# Substitutions in a minibinder against phage P1-related protein

The target is a bacterial phage P1-related protein.

Target sequence: MSDESLDWLPGLLHFESFDGDWERYIDAVYAVFRRDFVSSRPAFDGRPLNLKRHPISEGREATFWHFISEGQNEAERVPDLRRCERIAWPRPIIEAVTSGRVLCWPNTRGREQRFVLAVEDFSYVVILADRGHFLLPWTAYCVERDHQRRKLQKEWEAWKAIKG

Starting binder sequence: SDLDREEVERLFAAAEAVGGGDEEELLAAGERFLDRFDEIVRDPRLRRLARNLHESYARKAGFGYRAFVQIFRDLYDRLLQ

Backbone model:
């Protein structure tokens, strides 16, 4: 992780300050998500983003839960503190793609078209689902293992080589 | 201490091995974890954090036993750093 390559991102929202009160913490995390994705919308290279709202759980949109949790189709989602504390990161990462601070490449998974947005050291990733006329912020996650970061770097380099 | 850390690691391993069971059984498993944690770890802040987090689990359907164990392990590890 390069200190200077990530200095431009907002500070972390630490759970330790909330005395174990998950309800207060998740409300604070959601307030950031609501500001960044519900009360306003980011743009990605001039294209609008929509928001996957359903299923709604505890009054909060599906994309919110995808951003902070591991697991997909399970009723028992497992919140991830590292994702929660970085909830302020996806919005500026999406908007920074045109500035060159963020590495961006398409990634096809079966029939699904996706854009991968990675910070320069590949330690954090935001995924946008490409629905043609609009994009959906889908998930965001930390990349903890070196071999996983190298795999992402190889994907980026392969894409870059094709585009020339 | 090293002995306390090893005993806490065994406690987390046992908690993570709990599989199946209905909601009452899983709530009881969480309470047993907390009781044992209190015997090992005397830090009042860590004890309070564990109990508050478990109370949130007990009240919320979208926050299950596995989430409680995983979140608290992550929190415990961070506070030891």
């Amino acid at each position: 992780m390069s200190d200077e390559s990530l200095d431009w991102l907002p500070g972390l929202l630490h759970f330790e300050s909330f005395d174990g009160d998950w309800e207060r913490y998740i409300d604070a995390v959601y307030a950031v998500f609501r500001r960044d994705f519900v009360s306003s919308r980011p743009a990605f290279d001039g294209r609008p983003l929509n928001l996957k709202r359903h299923p709604i759980s505890e009054g909060r949109e599906a994309t919110f839960w995808h951003f902070i949790s591991e697991g997909q189709n399970e009723a028992e989602r497992v919140p991830d503190l590292r994702r929660c504390e970085r909830i302020a990161w996806p919005r500026p990462i999406i908007e920074a793609v045109t500035s060159g601070r963020v590495l961006c490449w398409p990634n096809t998974r079966g029939r699904e078209q996706r854009f991968v947005l990675a910070v320069e050291d590949f330690s954090y990733v935001v995924i946008l689902a490409d629905r043609g006329h609009f994009l959906l912020p889908w998930t965001a996650y930390c990349v903890e293992r070196d071999h996983q970061r190298r795999k992402l770097q190889k994907e980026w380099e392969a894409w870059k080589a094709i585009k020339g | 201490s090293d002995l306390d850390r090893e005993e806490v690691e065994r406690l987390f391993a046992a908690a993570e091995a709990v599989g199946g069971g209905d909601e009452e059984e899983l709530l009881a498993a969480g309470e047993r974890f907390l009781d044992r944690f209190d015997e090992i770890v005397r830090d009042p802040r860590l004890r309070r954090l564990a109990r508050n987090l478990h109370e949130s689990y007990a009240r919320k359907a979208g926050f299950g036993y596995r989430a409680f164990v995983q979140i608290f392990r992550d929190l415990y590890d961070r506070l030891l750093q």

Every structure and outcome here is a computed prediction, not a laboratory measurement.

## L53K

Leu53, in the binder's third helix, rests against the target's Trp22. Adding L53K to the binder should make binding weaker, according to the prediction.

The variant has no reliable placement on the target, so there are no new contacts to inspect. Leucine offers a greasy surface to the tryptophan ring, whereas lysine brings a charge that is costly to shield from water, which may explain the loss. The starting sequence remains the working design.

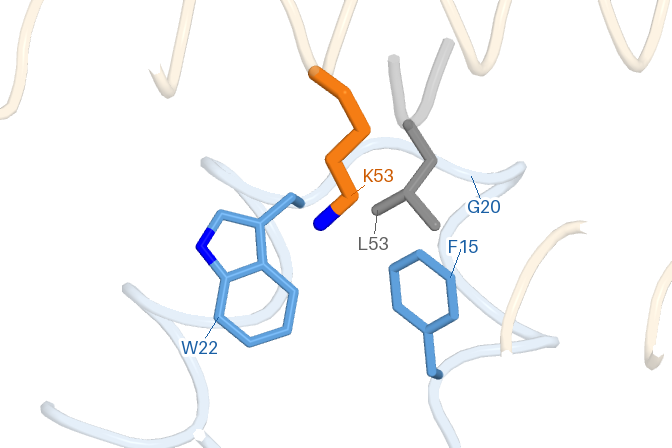
L53K near the target's Phe15, Gly20 and Trp22, with the old side chain in gray, the new one in orange and target residues in blue. Only one of the repeated predictions is pictured each time, with dashes for its possible hydrogen bonds; some don't hold up in repeat predictions, and the text doesn't count them.

## E7A

Glu7 sits in the binder's first helix and makes no consistent contact with the target. Once E7A is introduced, the binder is predicted to be neither a tighter nor a weaker binder.

Ala7 makes no lasting contact either. Alanine suits a helix, and the glutamate probably has no part in recognition. The substitution is not kept.

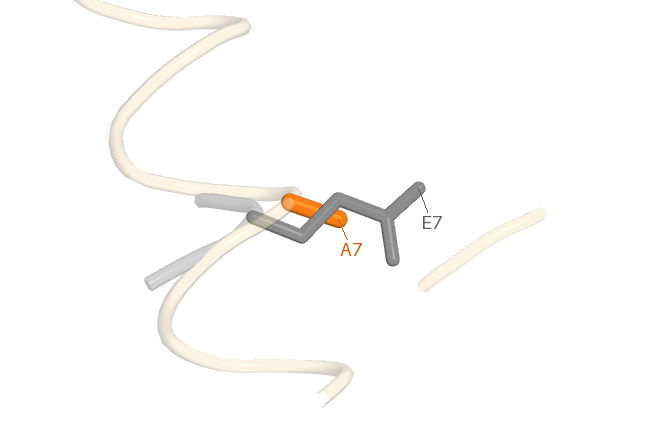
E7A, with no target residue close enough to be drawn.

## G64R

Gly64 lies in the binder loop between the third and fourth helices, with no regular target partner. Here G64R raises predicted binding.

Arg64 hydrogen-bonds to the backbone of the target's Arg77, and the binder's Leu53 gains a backbone-to-backbone hydrogen bond with target Gly20. Arginine's long side chain can offer hydrogen-bond donors where glycine has no reach, and replacing glycine may also steady the loop. G64R joins the working design.

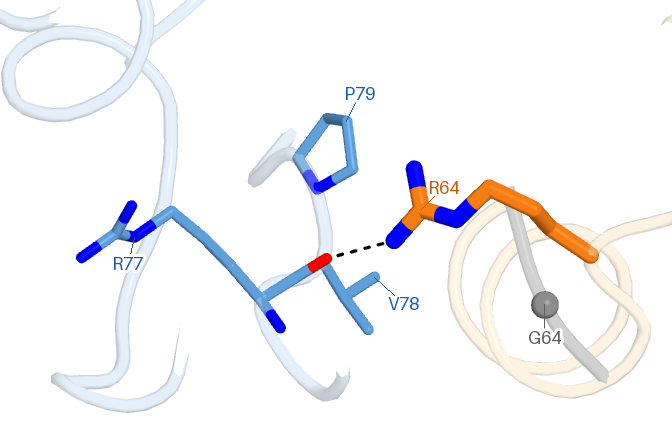
G64R beside the target's Arg77, Val78 and Pro79.

## R66Q

Arg66, in the binder's fourth helix, lay against the target's Val78 in the starting design but has no persistent contact in the working design. Swapping in R66Q is expected to leave the design a weaker binder of the target.

Gln66 finds no partner, and farther along the helix Leu75 loses touch with target Glu16. These contacts do not really explain the result, although removing a positive charge near an acidic target surface may contribute. Arg66 stays.

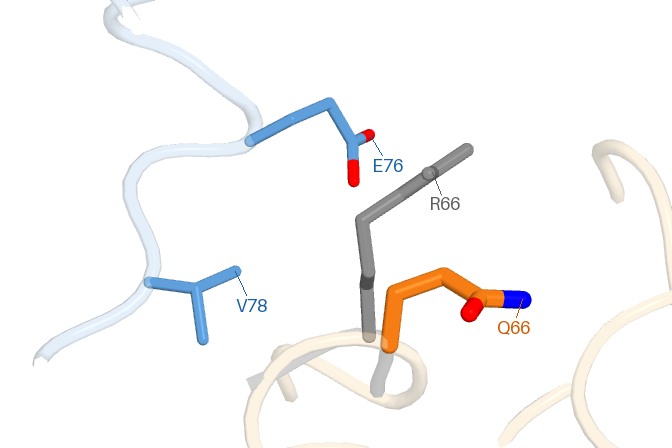
R66Q near the target's Glu76 and Val78.

## R48K

Arg48, in the binder's third helix, forms a salt bridge with the target's Asp19. Adding R48K should make little difference to predicted binding.

Lys48 forms the same salt bridge. Both side chains are long and positively charged, which appears to be enough for this aspartate. The working design keeps arginine.

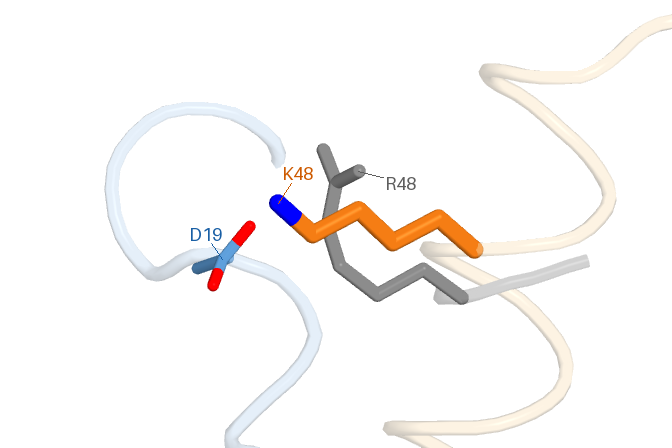
R48K facing the target's Asp19.

## L49G

The binder's next residue, Leu49, also meets target Asp19, in this case by lying against it. Once L49G is introduced, the design becomes a weaker binder in the prediction.

No dependable bound arrangement emerges. Glycine removes the entire side chain and makes a helix less stable, so the cost could come from lost contact, a looser third helix, or both. Leu49 is retained.

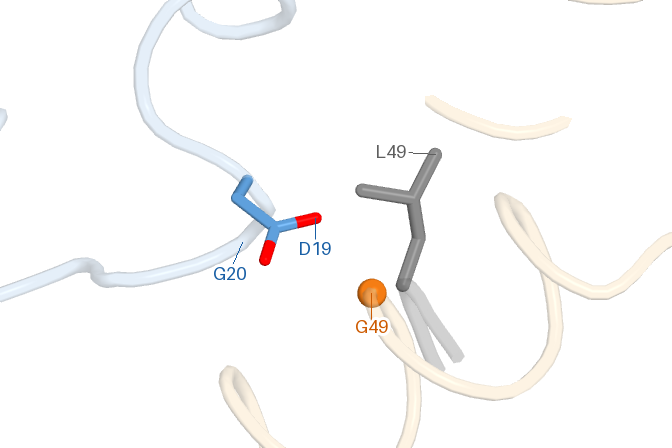
L49G next to the target's Asp19 and Gly20.

## N52Q and K60L

This variant changes two binder residues. Asn52, in the third helix, hydrogen-bonds to both the backbone and the side chain of target Asp19 and sits against Gly20. Lys60, in the following loop, forms salt bridges with target Glu23 and Glu58. Here N52Q and K60L together lower predicted binding sharply.

The variant cannot be placed on the target with confidence. Glutamine keeps asparagine's amide but may carry it too far for the same hydrogen bonds, and leucine cannot pair with glutamates. Either could be responsible, and neither is carried forward.

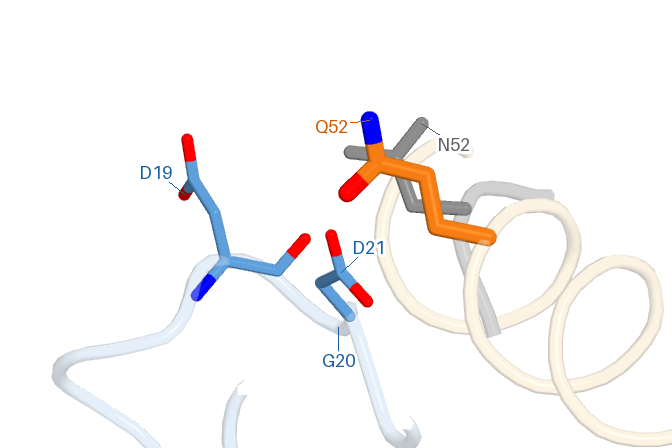
N52Q beside the target's Asp19, Gly20 and Asp21.

## Y57R

Tyr57, in the binder's third helix, lies against the target's Trp22 and hydrogen-bonds to it. Swapping in Y57R is predicted to leave the design about as good a binder of the target.

Arg57 holds no steady contact, but other residues adjust. The binder's Phe63 now meets Trp22, Leu49 reaches target Glu16 as Leu75 leaves it, and Arg64 moves its hydrogen bond from the backbone of target Arg77 to that of Ala75. Phe63 may be making up for the missing tyrosine, which would show how a visible contact can be replaceable. The working design is unchanged.

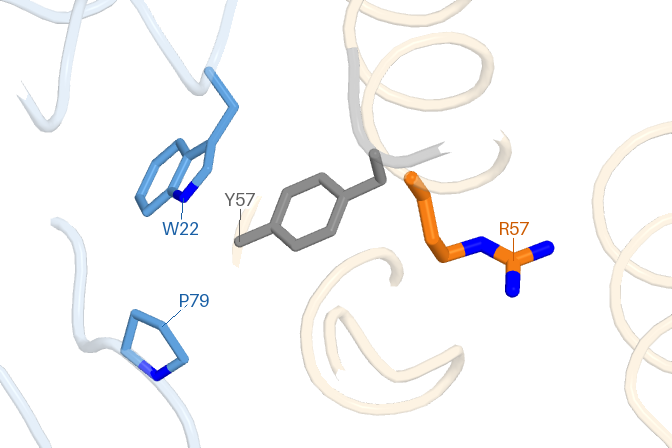
Y57R near the target's Trp22 and Pro79.

## L75Y

Leu75, in the binder's fourth helix, nestles against the target's Phe15 and Glu16. Adding L75Y is expected to make binding weaker.

Tyr75 touches Glu16 and Leu81 but no longer Phe15. Other binder residues also lose their hold on the target: Leu49 on Asp19, Leu53 on Phe15 and Leu79 on Glu16. Losses on both helices suggest that the larger, rigid ring disturbs a snug fit around Phe15. Leucine stays.

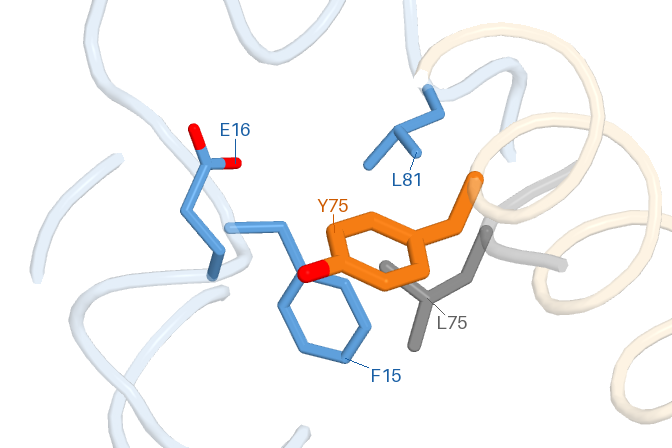
L75Y among the target's Phe15, Glu16 and Leu81.

## N52V and R64F

The binder's Asn52 hydrogen-bonds to target Asp19 and touches Gly20, while Arg64 hydrogen-bonds to the backbone of target Arg77. Once N52V and R64F are introduced, the design becomes a far weaker binder in the prediction.

No trustworthy pose results. Neither valine nor phenylalanine has a side chain able to make those hydrogen bonds, a plausible cause of the drop. Both variants that alter Asn52 fare very poorly, but each carries a second substitution, so its own share is unresolved. The pair is set aside.

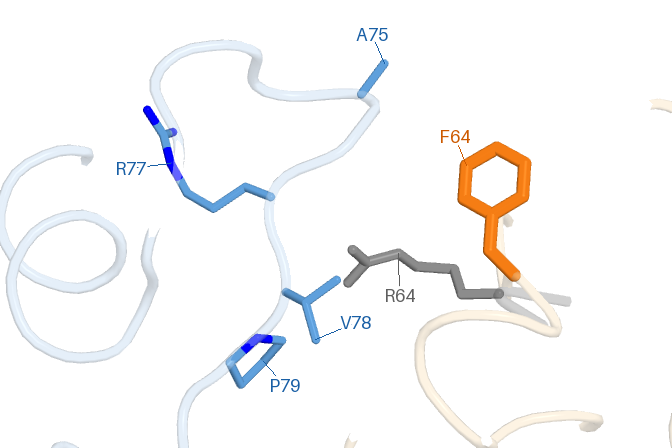
R64F, with the variant laid onto the earlier design's pose, near the target's Ala75, Arg77, Val78 and Pro79.

## R45E and Q70R

Arg45, in the binder's third helix, only grazes the target's Glu16. Gln70, in the fourth helix, leans on the target's Val78. Here R45E and Q70R together raise predicted binding.

Glu45 has no stable target contact. Arg70 keeps the contact with Val78 and adds salt bridges to the target's Glu70 and Asp80. Elsewhere, binder Asp74 hydrogen-bonds to the backbone of target Leu81, binder Leu75 replaces Ile71 against that leucine, and binder Leu49 reaches target Glu16.

Arginine seems well matched to this spot, with a hydrocarbon stem for the valine and a charged tip for the acids. Still, the gain belongs to the pair, since neither substitution is made alone. Both enter the working design.

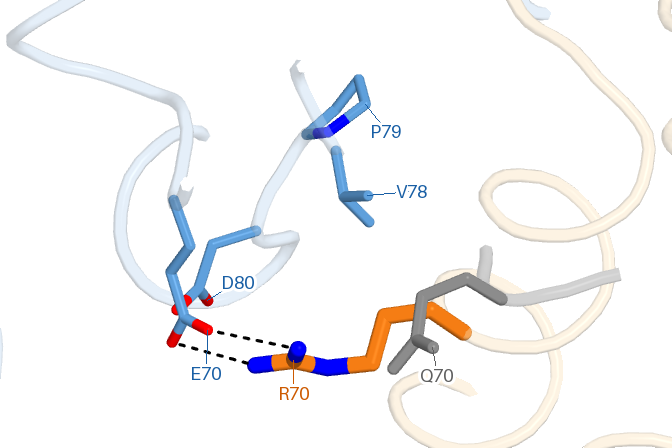
Q70R with the target's Glu70, Val78, Pro79 and Asp80.

## R70F

The binder's Arg70 now bridges to target Glu70 and Asp80 while resting on Val78. Swapping in R70F is predicted to leave the design a weaker binder of the target.

Phe70 preserves only the Val78 contact. Binder Asp74 and Leu75 lose their links to target Leu81, and Leu49 loses target Glu16, although Asn52 gains a hydrogen bond to target Asp19. This single substitution suggests that covering the valine is not enough and that arginine's charged tip matters. Arg70 stays.

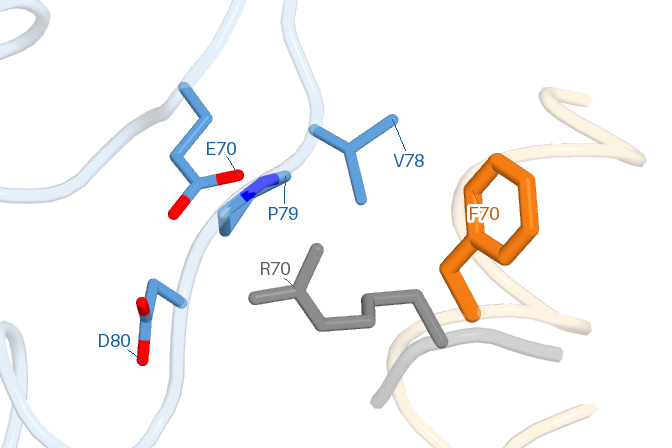
R70F with the target's Glu70, Val78, Pro79 and Asp80.

## L53M and R70H

The binder's Leu53 sits against target Phe15 and Trp22 and shares a backbone hydrogen bond with Gly20. Arg70 holds target Glu70, Asp80 and Val78. Adding L53M and R70H should make predicted binding much weaker.

Met53 keeps Phe15 and the backbone bond, but lies against Gly20 in place of Trp22. His70 touches only Val78, and the same contacts of binder Leu49, Asp74 and Leu75 disappear as with R70F. Binder Asn52 and Ser56 gain hydrogen bonds to target Asp19 and Asp21, respectively, while binder Arg78 comes close to the like-charged target Arg82.

Histidine is shorter than arginine and mostly neutral, so the missing salt bridges probably hurt. Leaving Trp22 may add to the cost, but the effects cannot be separated. Neither substitution is kept.

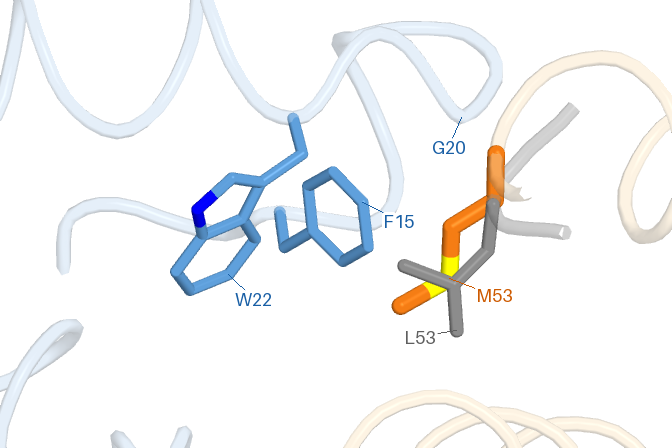
L53M beside the target's Phe15, Gly20 and Trp22.

## R78I

Arg78, in the binder's fourth helix, forms salt bridges with target Glu16 and Glu85, lies along Glu85 and hydrogen-bonds to His14. Once R78I is introduced, the design is predicted to become a tighter binder.

Ile78 gives up those interactions and settles against the target's Leu81 and Arg82. Exposed salt bridges often contribute little, because water competes for the charges. A compact nonpolar side chain may gain more by covering the leucine and the arginine's stem, while avoiding a positive charge near Arg82. R78I joins the working design.

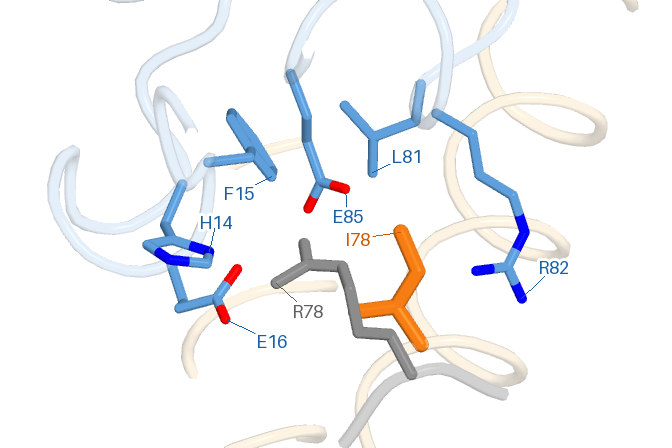
R78I among the target's His14, Phe15, Glu16, Leu81, Arg82 and Glu85.

## R48K in the updated working design

The binder's Arg48 still pairs with target Asp19, now with R45E, Q70R and R78I also present. Here R48K keeps predicted binding roughly steady.

Lys48 preserves the salt bridge. Binder Ser56 and Lys60 no longer rest against target Asp21 and Glu23, respectively, at no evident cost. As before, either positive side chain seems to serve, and arginine is retained.

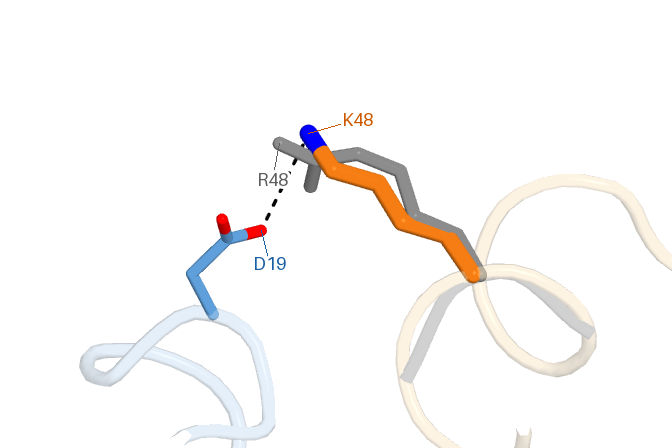
R48K opposite the target's Asp19.

## I78W

The binder's Ile78 lies against the target's Leu81 and Arg82. Swapping in I78W is expected to leave the design a far weaker binder of the target.

The prediction offers no convincing bound structure. Tryptophan is also hydrophobic, but its broad, rigid rings may not fit where isoleucine or a flexible arginine can. Shape probably matters here as much as greasiness, and Ile78 stays.

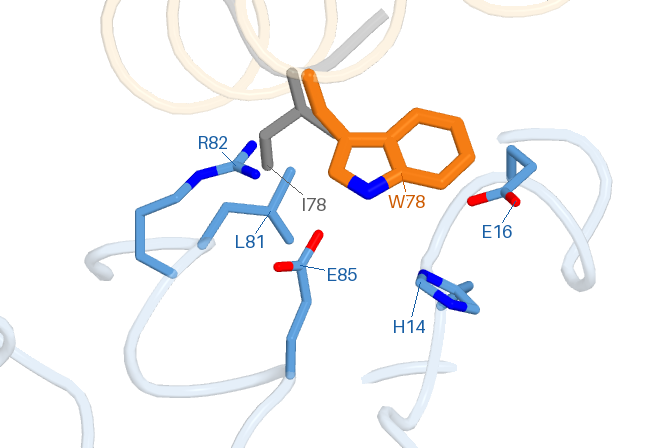
I78W near the target's His14, Glu16, Leu81, Arg82 and Glu85.

## The final design

The best design overall carries R45E, G64R, Q70R and R78I. It is predicted to bind far better than the starting design, and its interface is modelled with confidence.

Final binder sequence: SDLDREEVERLFAAAEAVGGGDEEELLAAGERFLDRFDEIVRDPELRRLARNLHESYARKAGFRYRAFVRIFRDLYDILLQ

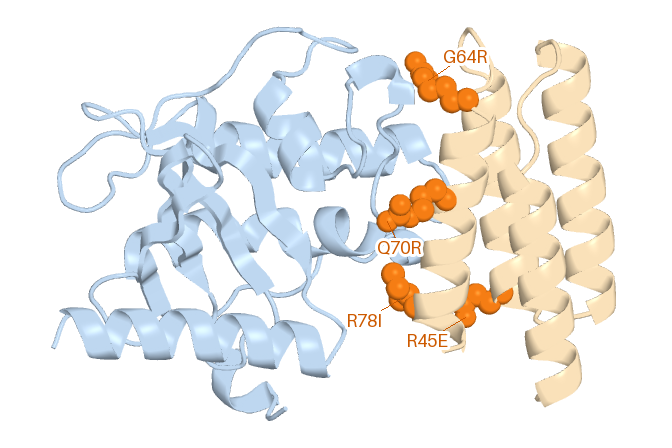
The whole final complex, with the target in pale blue, the binder in pale orange and side chains that differ from the start as orange spheres.

## What this target wants from a binder

The predictions favor compact nonpolar side chains on the binder's third and fourth helices. Leu53 covers target Phe15 and Trp22, Leu75 meets Phe15 and Leu81, and Ile78 rests on Leu81 and Arg82. Leu49, against target Glu16 and Asp19, is also worth keeping. Binder Ile71 lies on target Trp22 and Pro79, though it is never varied.

Around this core, the predictions favor positive side chains that reach the target's acids. Binder position 70 prefers arginine, for target Glu70 and Asp80, and position 48 accepts arginine or lysine for Asp19. Arginine also beats glycine at position 64, where it ends up paired with target Glu58, and beats glutamine at 66, for less clear reasons. Binder Asn52, hydrogen-bonded to the backbone of target Asp19, and Lys60, paired with Glu23 and Glu58, are prudent to keep, although the evidence comes only from double substitutions.

The predictions disfavor lysine at binder position 53, glycine at 49, bulky aromatic rings at 75 and 78, and loss of the charge at 70. Positions 7 and 57 tolerate the substitutions tried. More salt bridges are not automatically better: at position 78, the predictions prefer a well-fitted isoleucine to an arginine that makes them.